# Editing a minibinder against a staphylococcal DUF2977 protein

The target is a DUF2977 domain-containing protein from Staphylococcus, or possibly one domain of it. Its site combines an exposed strand, a glycine-rich loop and an acidic patch.

Target sequence: MQILLNKENEITSYATIGGFENGIEIEKYPDTFTEMFEPRMFKYVDGAIVKNDNFNKTDDSQIKVKSYEERILALEETVSTQQSQIQELINNQSQA

Starting 90-residue binder: SPSYPEYLIPERNIERLVEANIRYFAERGIKRVLIEIVRQRRGFRVDVYDEKGRRRNAVYFPAFEQAETFMLRLKERFERLGIEVELKVN

The predicted pose of the binder on its target:
């Protein structure tokens, strides 16, 4: 597996096959790493992956921003096609 | 505000990952793959399974568009080599 580090040695991405320009090759990682991974959740210190104590507070609000991109893609199906039509129908009935 | 623009994977790294995956699967004689995008709490993981259902690759992307780009490039390249591809999202 290769990992990418930022300037604070926090892990920002991984790939189990292949690698990144300036990637770090690691041989061992927790079995749950790819299931639990979030950017900056872990640091790479002296050949070991460790939990990053600075993660929880800042990353939660930043993840909401990236989840917004995900939500836009999921909502395009729903909001732009159905909710506008439902709102128009509701407005029509409120005139009665 | 874009809080993590620095976590976007540079295009040259996406290309590098595609090349490595193509080589890996071809060298092992794998004839069919499942490429799946899996939503995570803070981004997306692309998994590539072999025909026996074993996950051979997992790669993290912060944005769906990058995961989708990686998946579609893998599909195109695998198919050029005669490897069958199934895609799955969610």
């Amino acid at each position: 597996m290769q990992i990418l580090l930022n300037k604070e040695n926090e892990i920002t991405s991984y790939a189990t096959i292949g690698g990144f320009e300036n990637g770090i090759e690691i041989e061992k990682y927790p079995d749950t790493f790819t299931e639990m991974f979030e950017p900056r959740m872990f640091k790479y210190v002296d050949g070991a992956i460790v939990k990053n104590d600075n993660f929880n507070k800042t990353d939660d609000s930043q993840i909401k921003v990236k989840s917004y991109e995900e939500r836009i893609l999921a909502l395009e199906e729903t909001v732009s096609t159905q909710q506008s039509q439902i709102q128009e129908l509701i407005n029509n009935q409120s005139q009665a | 505000s874009p809080s993590y623009p620095e976590y976007l994977i540079p295009e040259r790294n996406i290309e590098r990952l595609v090349e490595a995956n193509i080589r890996y699967f071809a060298e092992r004689g794998i004839k069919r793959v499942l490429i799946e995008i899996v939503r995570q709490r803070r981004g997306f993981r692309v998994d590539v399974y072999d025909e026996k259902g074993r996950r051979r690759n997992a790669v993290y992307f912060p944005a769906f568009e990058q995961a989708e780009t990686f998946m579609l490039r893998l599909k195109e390249r695998f198919e050029r080599l005669g490897i069958e591809v199934e895609l799955k999202v969610n």

All structures and binding outcomes here were computed, not measured. The binder's third strand paired with the target's backbone at Tyr14 and Thr16, its first helix covered target Gly19 and Phe20, and several of its arginines faced target Glu35 and Glu38. Each design was made from the running best and compared with it.

## Phenylalanine in place of Tyr4, tyrosine in place of Phe64

Binder Tyr4 grazed target Ile63, while binder Phe64 had no steady partner. The pair was predicted to be tolerated, with no gain. The pose shifted and neither new ring held a contact, suggesting that these hydroxyls mattered little.

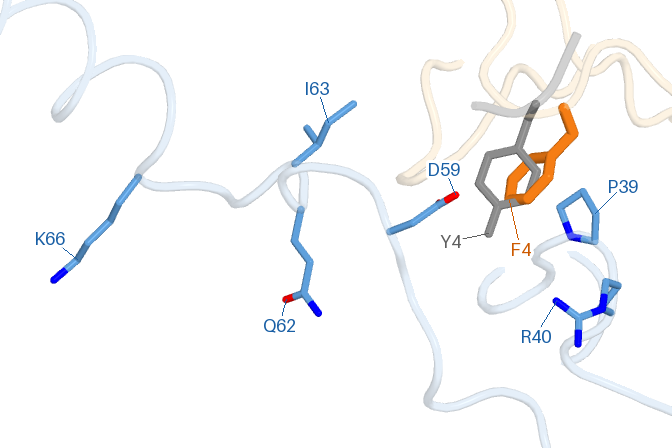
Phenylalanine (orange) in place of Tyr4 (gray), with target residues including Ile63 in blue. Dashes in these pictures mark polar contacts in a single prediction; the description keeps to bonds found in a majority of the models.

## Alanine in place of Ser3, glutamine in place of Leu17

Binder Leu17 lay against target Gly19 and Phe20; Ser3 made no lasting contact. Predicted stability was essentially unchanged. The glutamine hydrogen-bonded to the Gly19 backbone, perhaps compensating for lost packing, and the alanine brushed target Lys64 and Tyr68. The starting binder stayed.

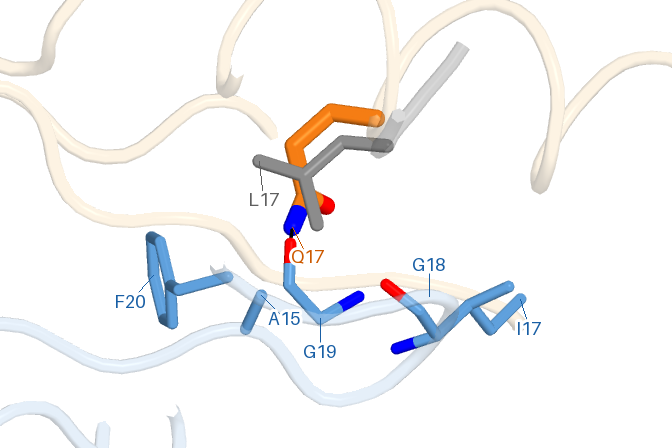
Glutamine in place of Leu17, with target Gly19 and Phe20.

## Aspartate in place of Asn13, valine in place of Arg42

Binder Asn13 touched target Phe20 and hydrogen-bonded to the Glu21 backbone; Arg42 formed salt bridges with target Glu38 and Asp60. These edits were predicted to stabilize the complex and became the running best. The aspartate kept both contacts despite nearing Glu21's like charge, and the valine packed against target Glu38 and Lys64. New packing elsewhere, including binder Arg16 against Glu21, may have helped, but neither edit can be credited alone.

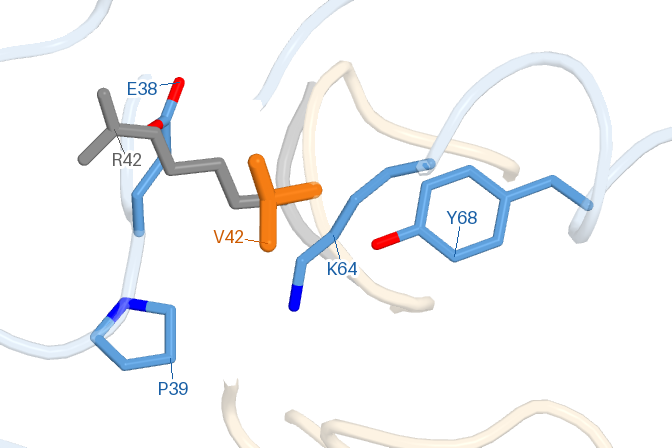
Valine in place of Arg42, with target Glu38 and Lys64, the old binder overlaid on the new pose.

## Tyrosine in place of Arg45, isoleucine in place of Val89

Binder Arg45 rested on target Tyr14 and Thr34, hydrogen-bonding to the latter's backbone, and Val89 touched target Ile72. The combination was predicted to be damaging and was dropped. The tyrosine only packed against target Glu35, the isoleucine lost contact, and binder Gln40 also released Thr34. Losing both hydrogen bonds to that backbone was a plausible cause.

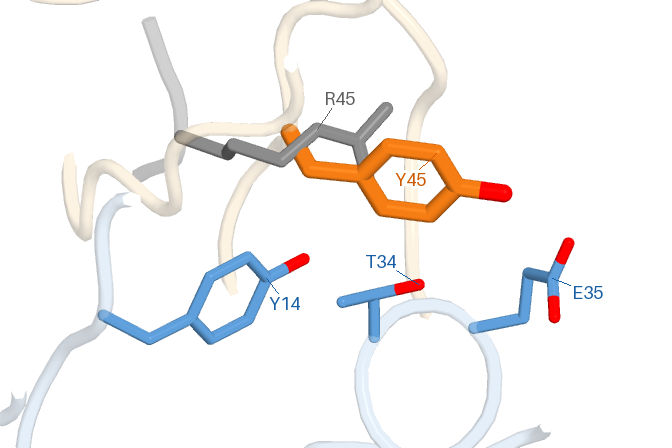
Tyrosine in place of Arg45, with target Tyr14, Thr34 and Glu35.

## Histidine in place of Arg45, glutamate in place of Ala58

Binder Arg45 engaged target Tyr14 and Thr34, while Ala58 bonded through its backbone to target Thr16. The prediction was a severely destabilized complex, so neither edit was kept. The glutamate retained the backbone bonds and reached Tyr14 and Thr34, but the histidine scarcely met Tyr14, and binder Arg41 and Arg55 lost contacts. Trading a positive charge for a negative one probably suited this acidic neighborhood poorly.

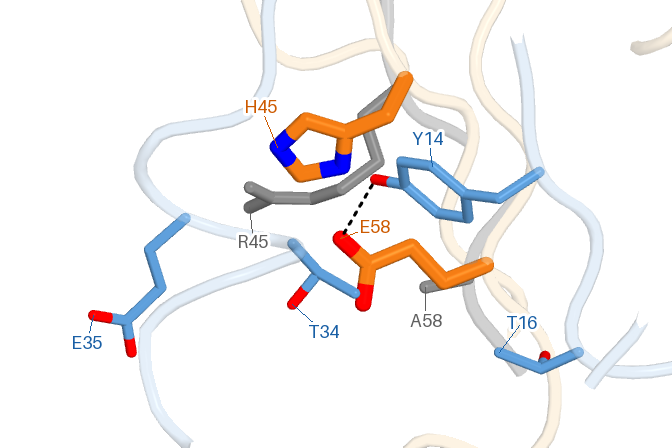
Histidine in place of Arg45 and glutamate in place of Ala58, with target Tyr14, Thr16 and Thr34.

## Proline in place of Ser3, isoleucine in place of Leu17

Binder Ser3 now skimmed target Lys64, and Leu17 covered target Gly18 through Phe20. Both edits together were predicted to be tolerated, leaving the running best unchanged. In a shifted pose, the proline had no partner and the isoleucine met target Ala15, Gly19 and Phe20, apparently an equivalent hydrophobic cover.

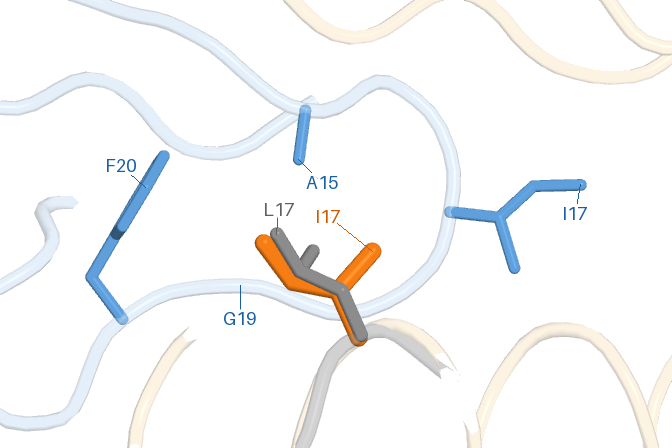
Isoleucine in place of Leu17, with target Ala15, Gly19 and Phe20, the old binder overlaid on the new pose.

## Glycine in place of Ala58

Binder Ala58 paired with target Thr16 through its backbone. Removing its methyl group was predicted to be damaging, and alanine stayed. The pairing survived, but the pose moved and binder Gln40 lost its bond to the target's Glu35 backbone. Glycine's flexibility may have loosened the strand.

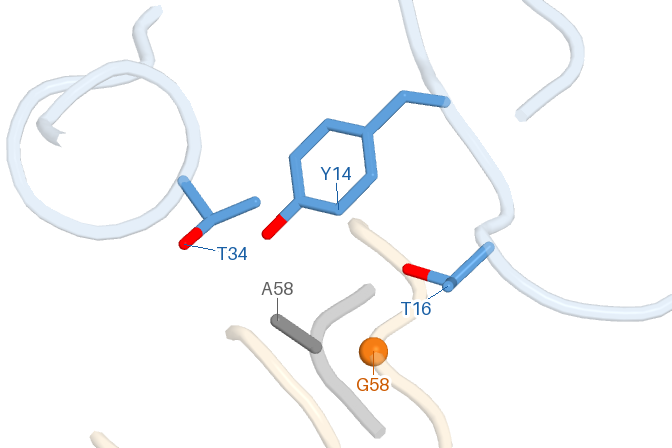
Glycine in place of Ala58, with target Tyr14, Thr16 and Thr34.

## Serine in place of Asn57

Binder Asn57 hydrogen-bonded to target Thr16 and the backbone of Ile17, against which it also packed. Serine was predicted to be advantageous and was carried forward. It kept only the packing, but as the pose shifted, binder Asn21 took up a hydrogen bond to the Ile17 backbone. The smaller side chain may have let the first helix settle against this loop.

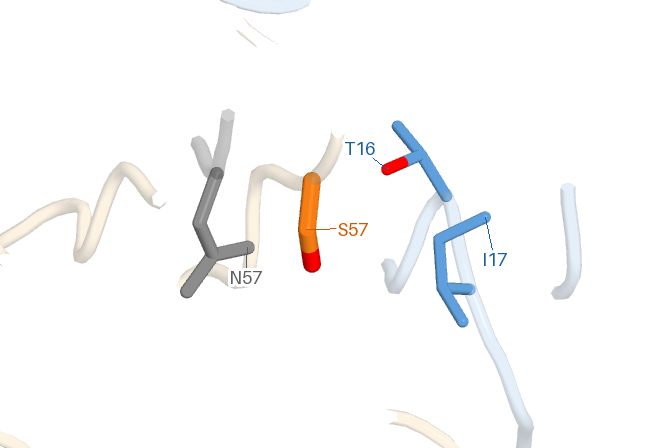
Serine in place of Asn57, with target Thr16 and Ile17.

## Glutamate in place of Tyr7, arginine in place of Leu72

Binder Tyr7 leaned on target Thr12, Pro39 and Arg40; Leu72 lay outside the interface. This design was predicted to be neutral and was not adopted. The glutamate still touched Thr12 and formed a salt bridge with Arg40, perhaps offsetting the lost ring, while the arginine found no partner.

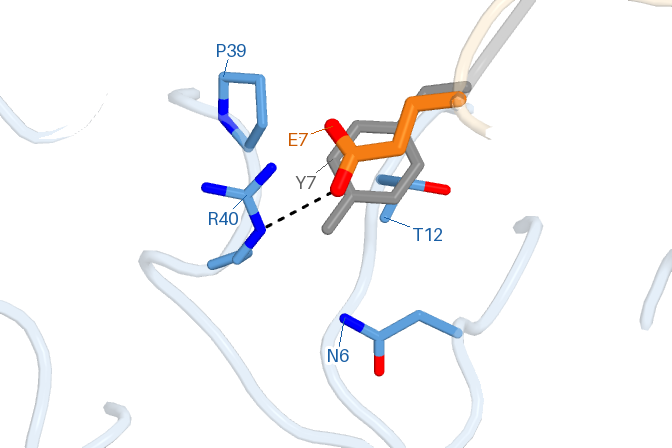
Glutamate in place of Tyr7, with target Thr12, Pro39 and Arg40.

## Tyrosine in place of Leu17, alanine in place of Glu68

Binder Leu17 spanned target Gly18 through Phe20, and Glu68 had no steady contact. The edits were predicted to destabilize the complex greatly and were discarded. The tyrosine reached target Ala15, Gly19 and Phe20, but binder Arg16 left Phe20 and Asn21 lost its bond to target Ile17. The bulky ring may have displaced the helix, although the alanine, still without a partner, could have contributed.

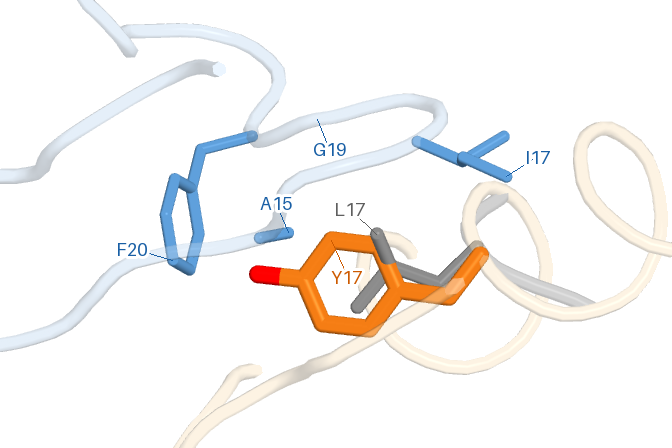
Tyrosine in place of Leu17, with target Ala15, Gly19 and Phe20, the old binder overlaid on the new pose.

## Tryptophan in place of Tyr60, glutamine in place of Met71

Binder Tyr60 packed against target Ser13, Tyr14, Phe37 and Pro39, with backbone bonds to the first two; Met71 made no steady contact. A predicted stabilization made this the running best. The tryptophan kept all those contacts in a shifted pose, and the glutamine made none. The larger ring may have covered this largely hydrophobic patch better, though it was never tested alone.

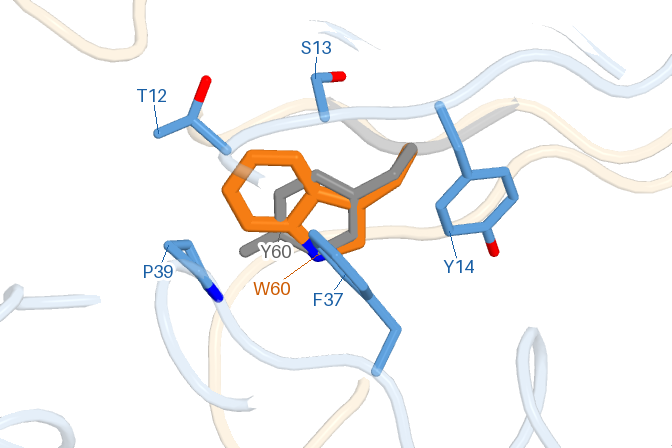
Tryptophan in place of Tyr60, with target Tyr14, Phe37 and Pro39, the old binder overlaid on the new pose.

## Lysine in place of Arg12

Binder Arg12 formed a salt bridge with target Glu21. Lysine was predicted to be tolerated but no better, so arginine remained. The bridge disappeared, suggesting that it contributed little.

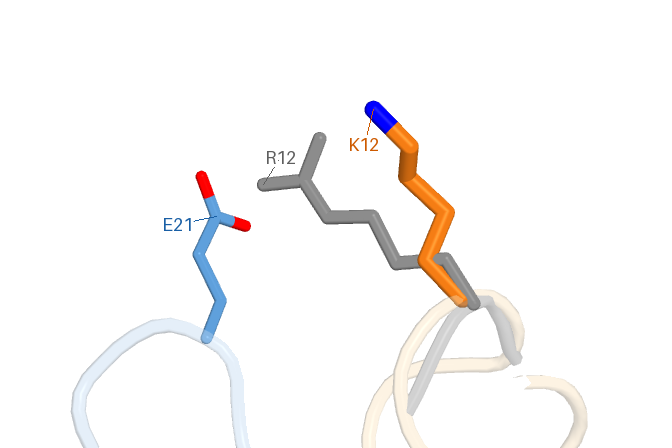
Lysine in place of Arg12, with target Glu21.

## Arginine in place of Ile9

Binder Ile9 sat against target Phe20. The edit was predicted to destabilize the complex and was left behind. The arginine formed a salt bridge with target Glu21 instead, and the pose shifted, pulling binder Tyr7 off target Pro39. Although binder Leu8 reached Phe20, the charge pair seemed a poor exchange for the original packing.

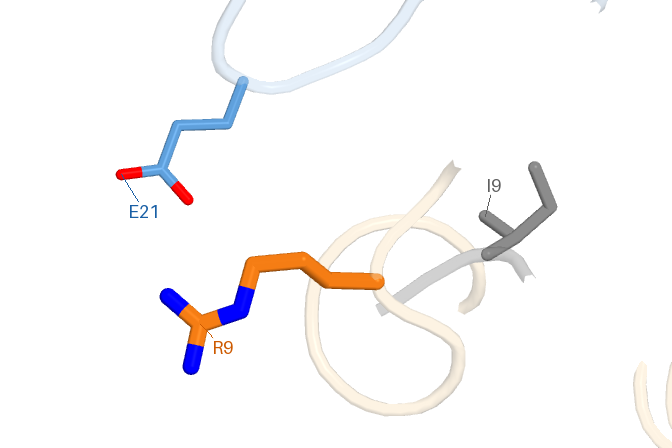
Arginine in place of Ile9, with target Glu21.

## Glutamate in place of both Gln40 and Arg45

Binder Gln40 hydrogen-bonded to the backbone of target Thr34 and Glu35; Arg45 bonded to Thr34 and formed a salt bridge with Glu35. Predicted to be damaging, the pair was not retained. Those bonds vanished, as did binder Arg55's bridge to Glu35, and the glutamates managed only light contacts and a hydrogen bond to target Tyr14. Carboxylates cannot ordinarily donate to backbone carbonyls, and these probably repelled Glu35.

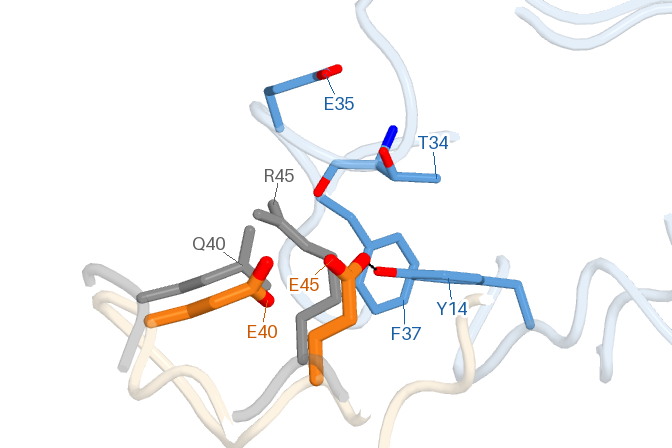
Glutamate in place of both Gln40 and Arg45, with target Tyr14, Thr34 and Glu35.

## Histidine in place of Glu65

Binder Glu65, in the second helix, had no steady partner. Histidine left predicted stability about the same and was not kept. It too made no lasting contact, which likely explains the result.

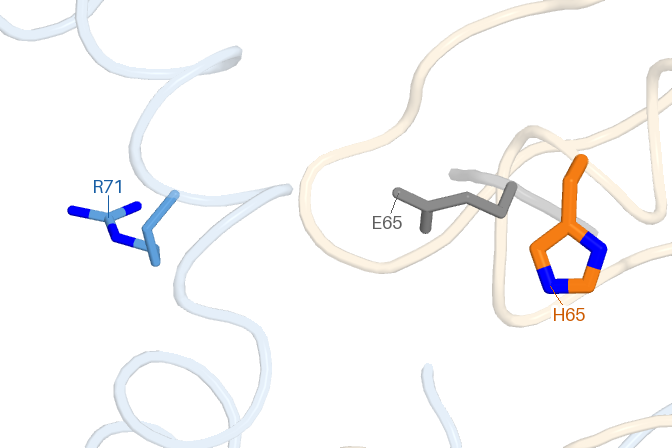
Histidine in place of Glu65, with target Arg71.

## Serine in place of Pro10, lysine in place of Arg12

Binder Pro10 held no contact, while Arg12 paired with target Glu21. The design was predicted to be tolerated without displacing the running best. Neither new residue engaged the target, again suggesting a dispensable salt bridge.

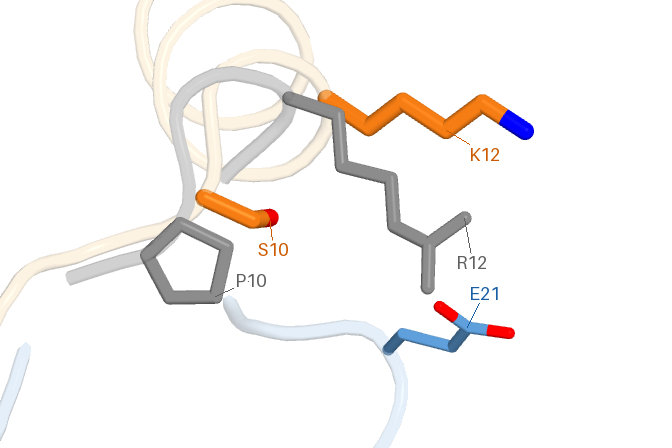
Serine in place of Pro10 and lysine in place of Arg12, with target Glu21.

## The final design

The best design carried aspartate in place of Asn13, valine in place of Arg42, serine in place of Asn57, tryptophan in place of Tyr60 and glutamine in place of Met71. It was predicted to form a far more stable complex than the starting binder, with a confidently modelled interface.

Final sequence: SPSYPEYLIPERDIERLVEANIRYFAERGIKRVLIEIVRQRVGFRVDVYDEKGRRRSAVWFPAFEQAETFQLRLKERFERLGIEVELKVN

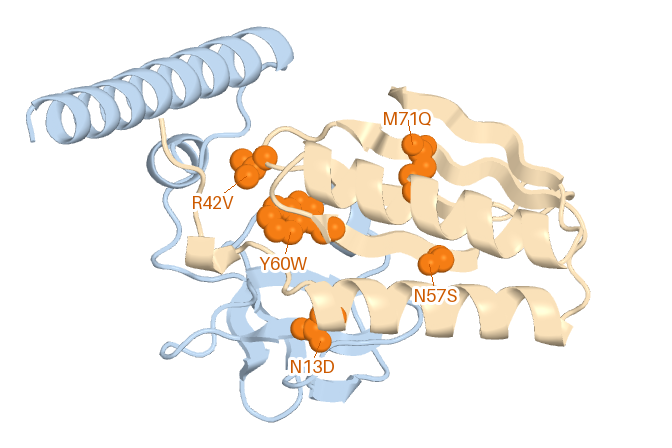
The final complex, with the target pale blue, the binder pale orange and the changed side chains as orange spheres.

## What the target wants

The predictions favored a binder strand paired with target Tyr14 and Thr16, carrying a small serine at position 57, alanine rather than glycine at 58, and a large aromatic at 60 over target Phe37 and Pro39. Around target Gly19 and Phe20, they favored a hydrophobic side chain over arginine at binder position 9, and a medium-sized one at 17, where tyrosine was suspect.

Target Thr34 and Glu35 appeared to want hydrogen-bond donors and positive charge, supplied by binder Gln40, Arg45 and Arg55. Every design replacing Arg45 was predicted to be damaging, though each included a second edit, and acidic residues nearby looked best avoided. Not every salt bridge mattered: those of binder Arg12 and Arg42 could be given up without a net predicted cost.